# An antibody Fv against a Neisseria DUF4265 domain-containing protein

Target, the DUF4265 domain-containing protein from Neisseria: MKSKLTVVYYDLESNIAEEILSGNIMPDGNFLIQEIPLFAPNLALNDIVAIEREDKMLFFDHLIKASGNTTINIVVLDHFPKDLLAAIEEHSGKIRKNGENYLSVNFPPKKYNSDLKGILNRYEEANILSYREACLGFS

Starting Fv, numbered sequentially along each chain: VH: QVQLVQSGAEVKKPGSSVKVSCKASGYTFNKSAINWVRQAPGQGLEWMGWILLRRRRAYYNPKFKGRVTITADKSTSTAYMELSSLRSEDTAVYYCARRENNLEYRYWGQGTTVTVSS VL: DIVMTQSPDSLAVSLGERATINCRSSQSVLSFGNTRLLEWYQQKPGQPPKLLIYKASSRASGVPDRFSGSGSGTDFTLTISSLQAEDVAVYYCFHMDIFNDTFGGGTKVEIK

Predicted starting complex, target first:
């Protein structure tokens, strides 16, 4: 059954915030996340999570089974580098954008590696972008 | 004048329960979160859980193994923390602390001493 | 589970001298660049804790500028540039995670 999951998290200003993620309620009552998380940390595409129902809403409770996917969040400070885009594509990364200067990237298991991290670190040190490893999957 | 005023000290026997209240005054109660933190004598601070007042949804430190219940009553602007199956190691000062988007509204209650002894 | 480890457990510093308190997390604290979900609290005897630093390096309202926070990843530092008598307290770091908010063990600061 297609549904929406509410995830509570701390935002960049240390405030309590909510993100809504699309997915499916499974026959066992757990929730399959079918959208790349933009802001909520420690979650990835295709994670299976336990939920709690409140006021006709579904709330994230805890992880049941990790998909092994990695979620990387990126804030663009100057421009989005062409070689980073190429590297993301080469490592089977899938991008979800939020506005012009924010994106979240999903990497399948074993695809997020030291080469990508090296590229991200160089651009972060040059103040071209800022990034975080929101959810590290299987290496 | 924003205050978090907690209920008075309690002396309890092992195996019983305690319910500590935390009354907010001066500001809108339902726009923030209330954290519960305890401190055993001579020990550090230990986070117990918190409640998001807008949704009345609580989040708990799993180390309390379902012994803690955090609730709120909007009509009285009061949050509650109930700890069941008390043990001597639950002897502590229990604090409530308000968390709000505007950091100027981050306040702590005065603390409630709970003594568990036979 | 994230464990926050503070060092030293206690620290004696002469008036006007620099005090340095360290906090290490067992896992990287989530951040973008200089924004960190890490706070520092001061607790004087018989009082509730008081927020000093939020986002690892931003002073809370009314906190003297002799208090500063720094660090990233797993290693964070609270610095008191010139210790005053009223700074005698226990200091705690605090990692913010909705399901695993975690205090460090505390650092007691005393006058030498």
């Amino acid at each position: 059954m297609k549904s929406k999951l509410t995830v509570v998290y701390y935002d960049l200003e240390s405030n309590i915030a909510e993100e809504i993620l699309s997915g499916n309620i499974m026959p066992d009552g757990n929730f399959l996340i079918q959208e790349i998380p933009l802001f909520a940390p420690n979650l990835a595409l295709n994670d299976i999570v336990a939920i709690e129902r409140e006021d006709k809403m579904l709330f994230f409770d805890h992880l049941i089974k990790a998909s092994g996917n990695t979620t990387i969040n990126i804030v663009v400070l100057d421009h989005f580098p062409k070689d980073l885009l190429a590297a993301i594509e080469e490592h089977s990364g899938k991008i979800r954008k939020n506005g012009e200067n924010y994106l979240s990237v999903n990497f399948p298991p074993k695809k997020y590696n030291s080469d990508l991290k090296g590229i991200l670190n160089r651009y972060e040190e040059a103040n071209i972008l800022s990034y975080r490893e929101a959810c590290l999957g299987f290496s | 004048q924003v205050q978090l005023v907690q209920s008075g000290a309690e002396v309890k026997k092992p195996g019983s329960s305690v319910k500590v209240s935390c009354k907010a005054s001066g500001y809108t109660f339902n726009k923030s979160a209330i954290n519960w933190v305890r401190q055993a004598p001579g020990q550090g601070l230990e986070w117990m859980g918190w409640i998001l007042l807008r949704r009345r949804r609580a989040y708990y430190n799993p180390k309390f193994k379902g012994r803690v219940t955090i609730t709120a009553d909007k009509s009285t602007s009061t949050a509650y923390m109930e700890l069941s199956s008390l043990r001597s190691e639950d002897t502590a000062v229990y604090y409530c602390a308000r968390r709000e988007n505007n950091l100027e509204y981050r306040y702590w209650g005065q603390g409630t001493t709970v003594t568990v002894s036979s | 589970d994230i464990v926050m480890t503070q060092s030293p457990d206690s620290l004696a510093v002469s008036l006007g001298e620099r005090a340095t308190i360290n906090c290490r997390s067992s896992q990287s604290v989530l951040s973008f660049g200089n924004t960190r979900l890490l706070e520092w609290y001061q607790q004087k005897p018989g009082q509730p804790p008081k927020l000093l630093i939020y986002k690892a390096s931003s002073r809370a309202s009314g906190v003297p500028d002799r208090f500063s926070g720094s660090g990233s990843g797993t290693d964070f530092t609270l610095t008191i540039s010139s210790l005053q008598a009223e700074d005698v307290a226990v200091y705690y770091c605090f990692h913010m995670d909705i399901f695993n908010d975690t205090f460090g063990g505390g650092t007691k600061v005393e006058i030498k």

All structures, and all verdicts on whether a change helped, harmed or maintained binding, came from computation rather than experiment.

## The light-chain loops and heavy CDR-H3

The first mutant combined light D97->G and I98->L in CDR-L3. D97 only grazed target Y10, whereas I98 lay against the target strand at V8, Y9 and Y10. The pair was predicted to diminish binding severely, and the starting design remained the baseline. No reliable pose emerged. Glycine may have loosened the loop, or leucine may have fitted the strand less well than β-branched isoleucine.

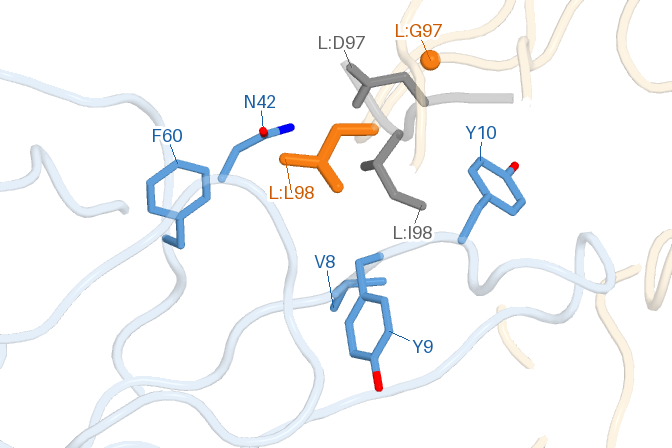
Light I98->L and D97->G near target V8, Y9 and Y10, with old side chains in gray, new ones in orange and target residues in blue. Each close-up shows one of several predicted models, with close polar atoms joined by dashes; the discussion ignores those that don't recur across predictions.

Light F32->N in CDR-L1 was tested with light K55->H in CDR-L2. F32 occupied a patch formed by target L12, N73, I74, V75, Y102, S130, Y131 and R132, and K55 made a salt bridge to target E13. This mutant was a poorer predicted binder and was set aside. N32 left the patch for target P41, while H55 still touched E13 and hydrogen-bonded to target S14. Lost hydrophobic burial and a lost charge pair could both have contributed.

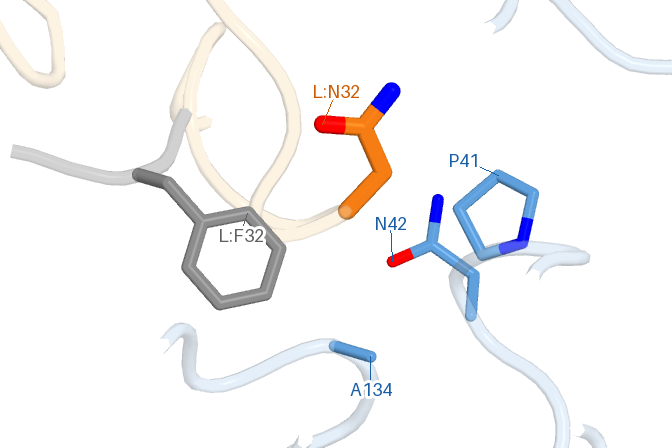
Light F32->N near target P41, N42 and A134, with the old binder overlaid on the new pose.

Heavy N101->V and light G33->D followed. N101, in CDR-H3, rested on target N15, and the backbone of G33 hydrogen-bonded to target S130. The result was a large predicted loss, leaving the baseline unchanged. Without a dependable pose the cause was uncertain, although aspartate may have been costly to desolvate beside the partly hydrophobic patch.

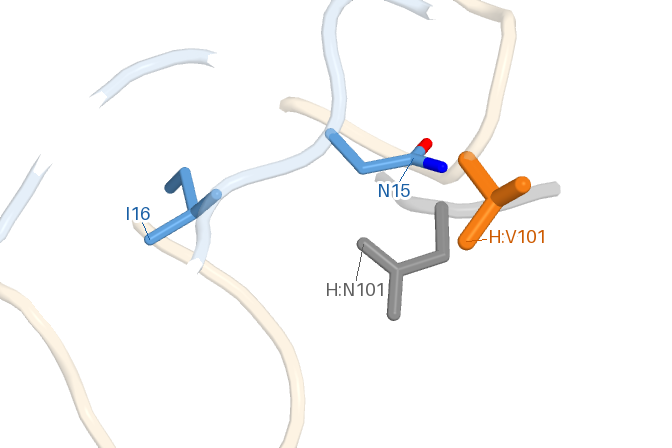
Heavy N101->V beside target N15 and I16.

## Heavy CDR-H2 and the flanking contacts

Heavy R55->H and R57->K were introduced with light F99->Y. R55 formed a salt bridge with target E18 and lay on M57 and F59; R57 paired with target E52 and E54 and also touched F59; F99 contacted target F60. The combination was predicted to improve binding and became the baseline. H55 hydrogen-bonded to E18 while retaining the nonpolar contacts, K57 kept the E52 salt bridge, and Y99 added a hydrogen bond to the backbone of target V8. Smaller side chains may have suited this acidic surface despite the salt bridges given up, but no substitution could be credited alone.

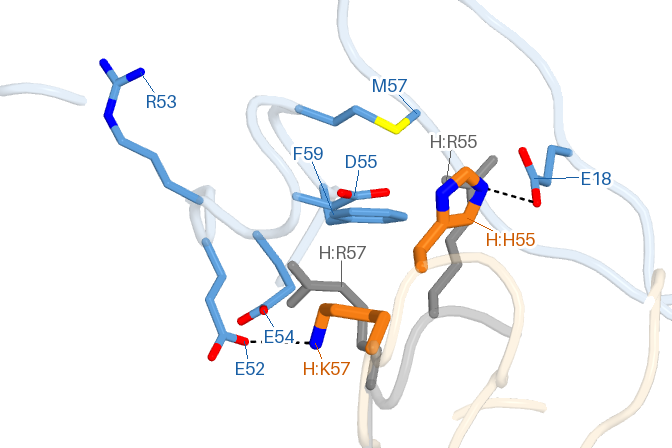
Heavy R55->H and R57->K among target E18, E52, E54, M57 and F59.

The next mutant carried heavy L52->M, light F32->Y and light D97->W. L52 touched target V8, F32 still filled its patch, and D97 lay at the margin of target Y10. It was expected to be a much weaker binder and was discarded. M52 additionally reached target I16 and W97 remained peripheral, but Y32 held only target L12 and R132, and heavy R54 lost its salt bridge to target E18. The patch may have accommodated the added hydroxyl poorly, though the bulky tryptophan could also have disturbed CDR-L3.

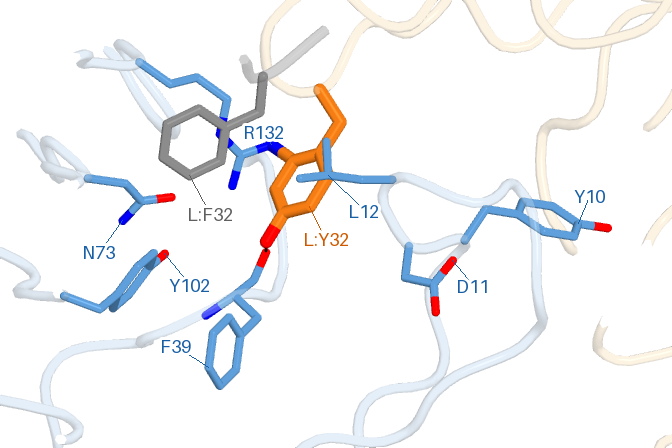
Light F32->Y near target L12, N73, Y102 and R132.

Heavy N101->R and L103->T were combined with the reversion light Y99->F. N101 now only brushed target N15, L103 had no persistent partner, and Y99 bound the target V8 backbone and F60. Predicted binding was essentially unchanged, so the baseline stood. Both new heavy residues merely skimmed N15, and F99 lay on target F60 and D61. The tyrosine's hydrogen bond therefore appeared dispensable, unless the other substitutions compensated for it.

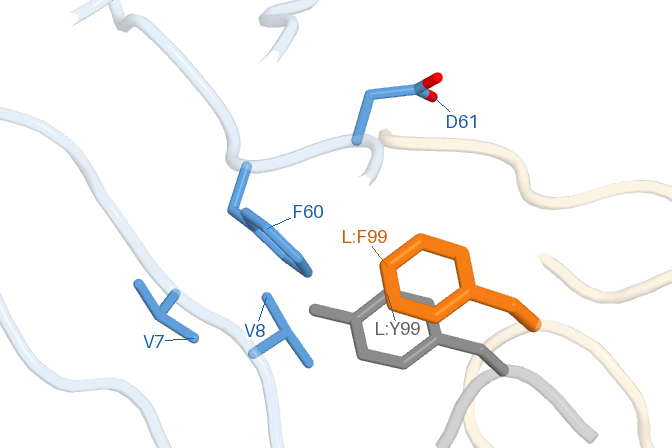
Light Y99->F near target V8, F60 and D61.

Heavy L52->F and H55->Y were then tested with light S31->N. L52 contacted target V8, H55 engaged target E18, M57 and F59, and S31 just reached target R132. These substitutions were predicted to impair binding and were not retained. F52 added target I16, Y55 kept the histidine's partners, and N31 hydrogen-bonded to the target Y10 backbone. Heavy K57 lost target E54 and light L30 lost target P41, but the contacts offered no clear explanation.

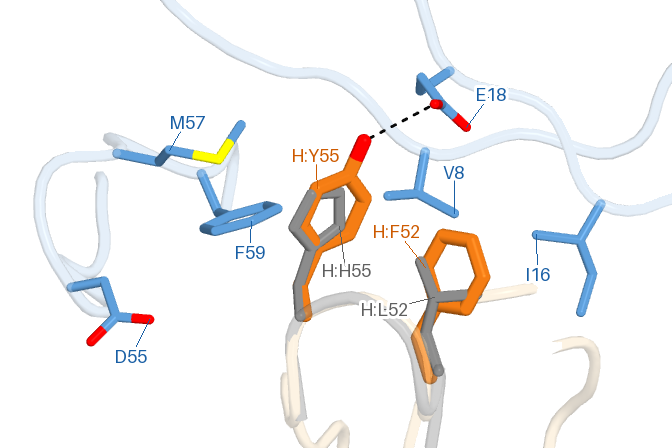
Heavy H55->Y and L52->F beside target V8, I16, E18, M57 and F59.

## The target strand around V8 and Y10

Another mutant joined heavy R56->H and Y59->L with light D101->Y. R56 lay at the fringe of target E54, Y59 rested on target V8, and D101 had no stable contact in this baseline. It was a far poorer predicted binder and was rejected. No trustworthy pose was obtained. Removing the aromatic cover from V8 was one plausible cause, as was losing positive charge near the target's acidic residues.

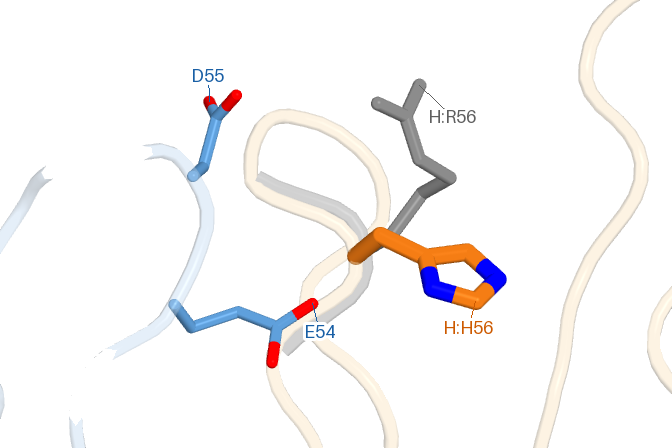
Heavy R56->H near target E54 and D55.

Light G33->L was paired with light I98->V. G33 no longer made a lasting contact, while I98 lay along target V8, Y9 and Y10. The pair was predicted to boost binding and was carried forward as the baseline. L33 reached target V75, V98 preserved the strand contacts, and light F32 and M96 regained target S130 and S14, respectively. Leucine probably extended the hydrophobic contact, while valine retained the β-branching absent from the earlier leucine at 98. Their separate contributions were unresolved.

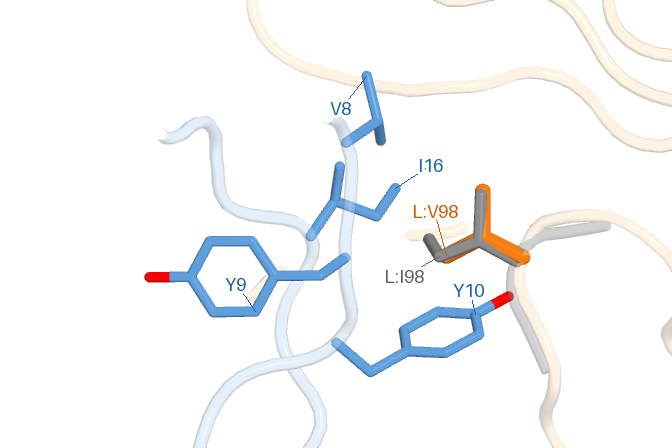
Light I98->V against target V8, Y9 and Y10.

Heavy R99->M and light D101->L altered two neighbors of target Y10. R99 lay against Y10 and target I16, and D101 now hydrogen-bonded to Y10. A large predicted loss followed, and neither was kept. Both replacements disengaged from the target, although heavy N101 gained a backbone hydrogen bond with target S14. Nonpolar side chains may have been unable to sustain the polar surroundings of Y10.

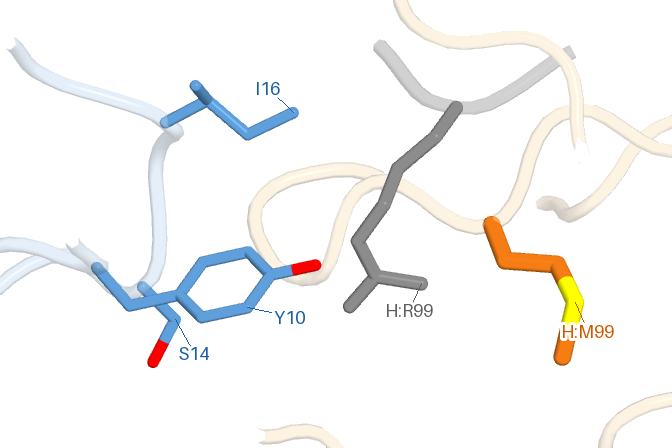
Heavy R99->M near target Y10, S14 and I16.

## Light CDR-L1 and the central contacts

Light L33->F was combined with light D101->Y, replacing residues that touched target V75 and hydrogen-bonded to target Y10, respectively. The mutant was expected to be a weaker binder, and the baseline was retained. Y101 still hydrogen-bonded to Y10. F33 spread across much of the patch held by light F32, which gave up target N73 and V75 and picked up target D11 and F39. The adjacent rings seemed to compete for one site, although an effect of Y101 could not be excluded.

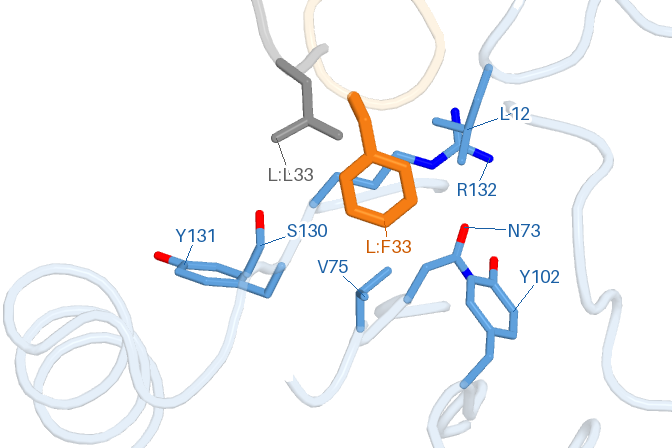
Light L33->F among target L12, N73, V75, Y102, Y131 and R132, with the old binder overlaid on the new pose.

Light F32->N and K55->H were revisited together with heavy W50->G. F32 occupied its patch, K55 paired with target E13, and W50 covered target V8 and I16. This set was predicted to impair binding greatly and was dropped. The pose shifted: G50 made no steady contact, N32 only grazed target L12, L77 and S130, and H55 hydrogen-bonded to target S14. The loss exceeded that of the light-chain pair alone, suggesting that the tryptophan mattered, though the baselines differed.

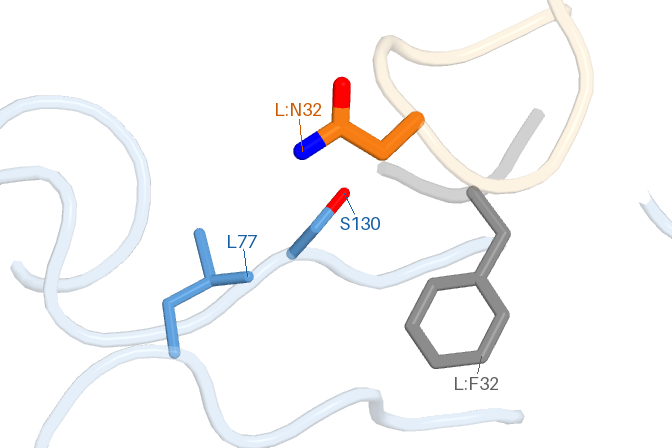
Light F32->N near target L77 and S130, with the old binder overlaid on the new pose.

Light S31->L and F32->L changed adjacent CDR-L1 positions. S31 scarcely touched target R132, while F32 contacted target L12, N73, V75, S130, Y131 and R132. The outcome was a predicted gain, and this mutant became the baseline. L31 settled on L12, L32 kept the phenylalanine's partners and added target Y102, and the light L33 backbone hydrogen-bonded to S130. Some contacts lapsed, including the hydrogen bond from light Y99 to target V8. The patch apparently favored nonpolar side chains without requiring a ring, although neither leucine was tested alone.

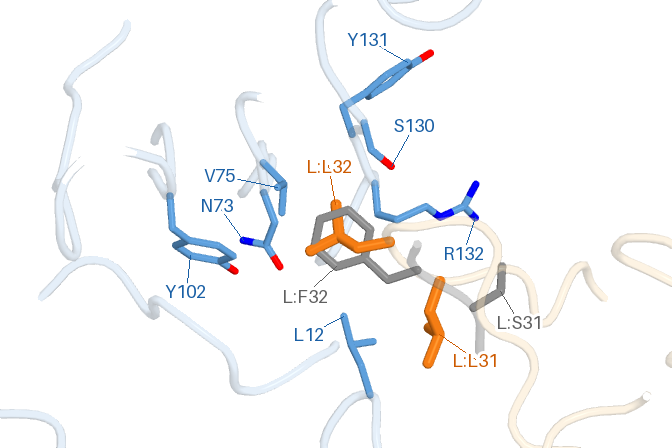
Light F32->L and S31->L near target L12, N73, V75, Y102, S130, Y131 and R132.

Heavy N102->G was paired with light D101->N. N102 hydrogen-bonded through its backbone to target N15, and D101 hydrogen-bonded to target Y10. The substitutions were predicted to leave binding about the same and were not adopted. G102 preserved the backbone bond, which needed no side chain. N101 of the light chain only grazed Y10, and heavy R54 lost its salt bridge to target E18, suggesting that neither interaction was indispensable.

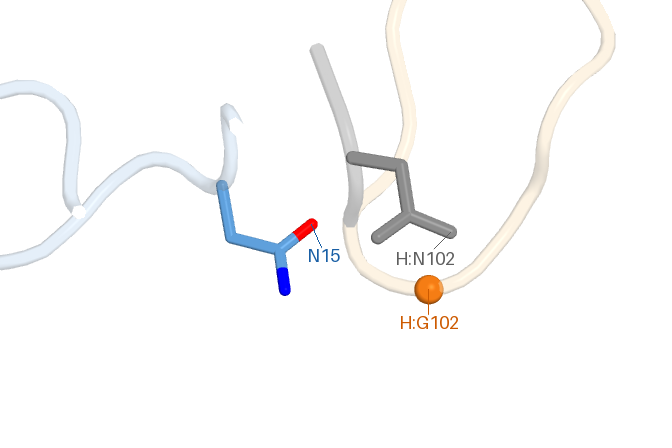
Heavy N102->G beside target N15, with the old binder overlaid on the new pose.

## What the predictions favored

The best design carried heavy R55->H and R57->K with light S31->L, F32->L, G33->L, I98->V and F99->Y. It had a confidently modelled interface and was expected to be a much stronger binder than the starting Fv.

Final Fv: VH: QVQLVQSGAEVKKPGSSVKVSCKASGYTFNKSAINWVRQAPGQGLEWMGWILLRHRKAYYNPKFKGRVTITADKSTSTAYMELSSLRSEDTAVYYCARRENNLEYRYWGQGTTVTVSS VL: DIVMTQSPDSLAVSLGERATINCRSSQSVLLLLNTRLLEWYQQKPGQPPKLLIYKASSRASGVPDRFSGSGSGTDFTLTISSLQAEDVAVYYCFHMDVYNDTFGGGTKVEIK

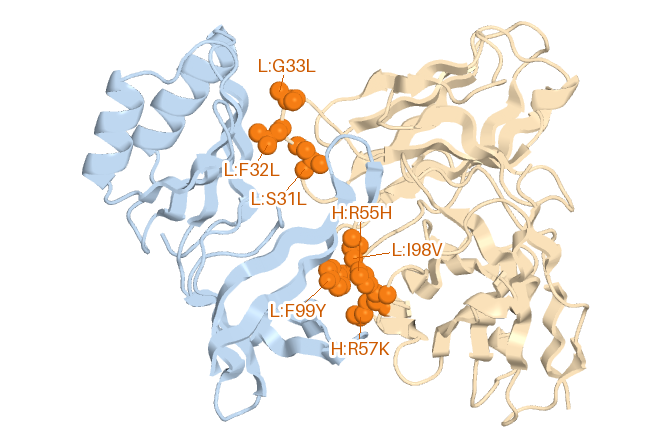
The final complex, with the target in pale blue, the binder in pale orange and side chains that differ from the start as orange spheres.

Because substitutions were always grouped, preferences at single positions remained inferences. The predictions favored leucines at light 31 to 33 over the target patch around L12, V75 and Y131. Along target V8 to Y10 and I16, they favored β-branched valine at light 98, aromatic heavy W50 and Y59, and a small polar residue at light 101. Target F60 accepted either aromatic residue tried at light 99. The acidic target residues were best met by heavy R54 and H55 at E18, heavy K57 at E52, and light K55 at E13.

The predictions argued against asparagine or tyrosine at light 32, aspartate or phenylalanine at light 33, glycine or tryptophan at light 97, removal of the heavy W50 ring, and joint replacement of heavy R99 and light D101 with nonpolar residues.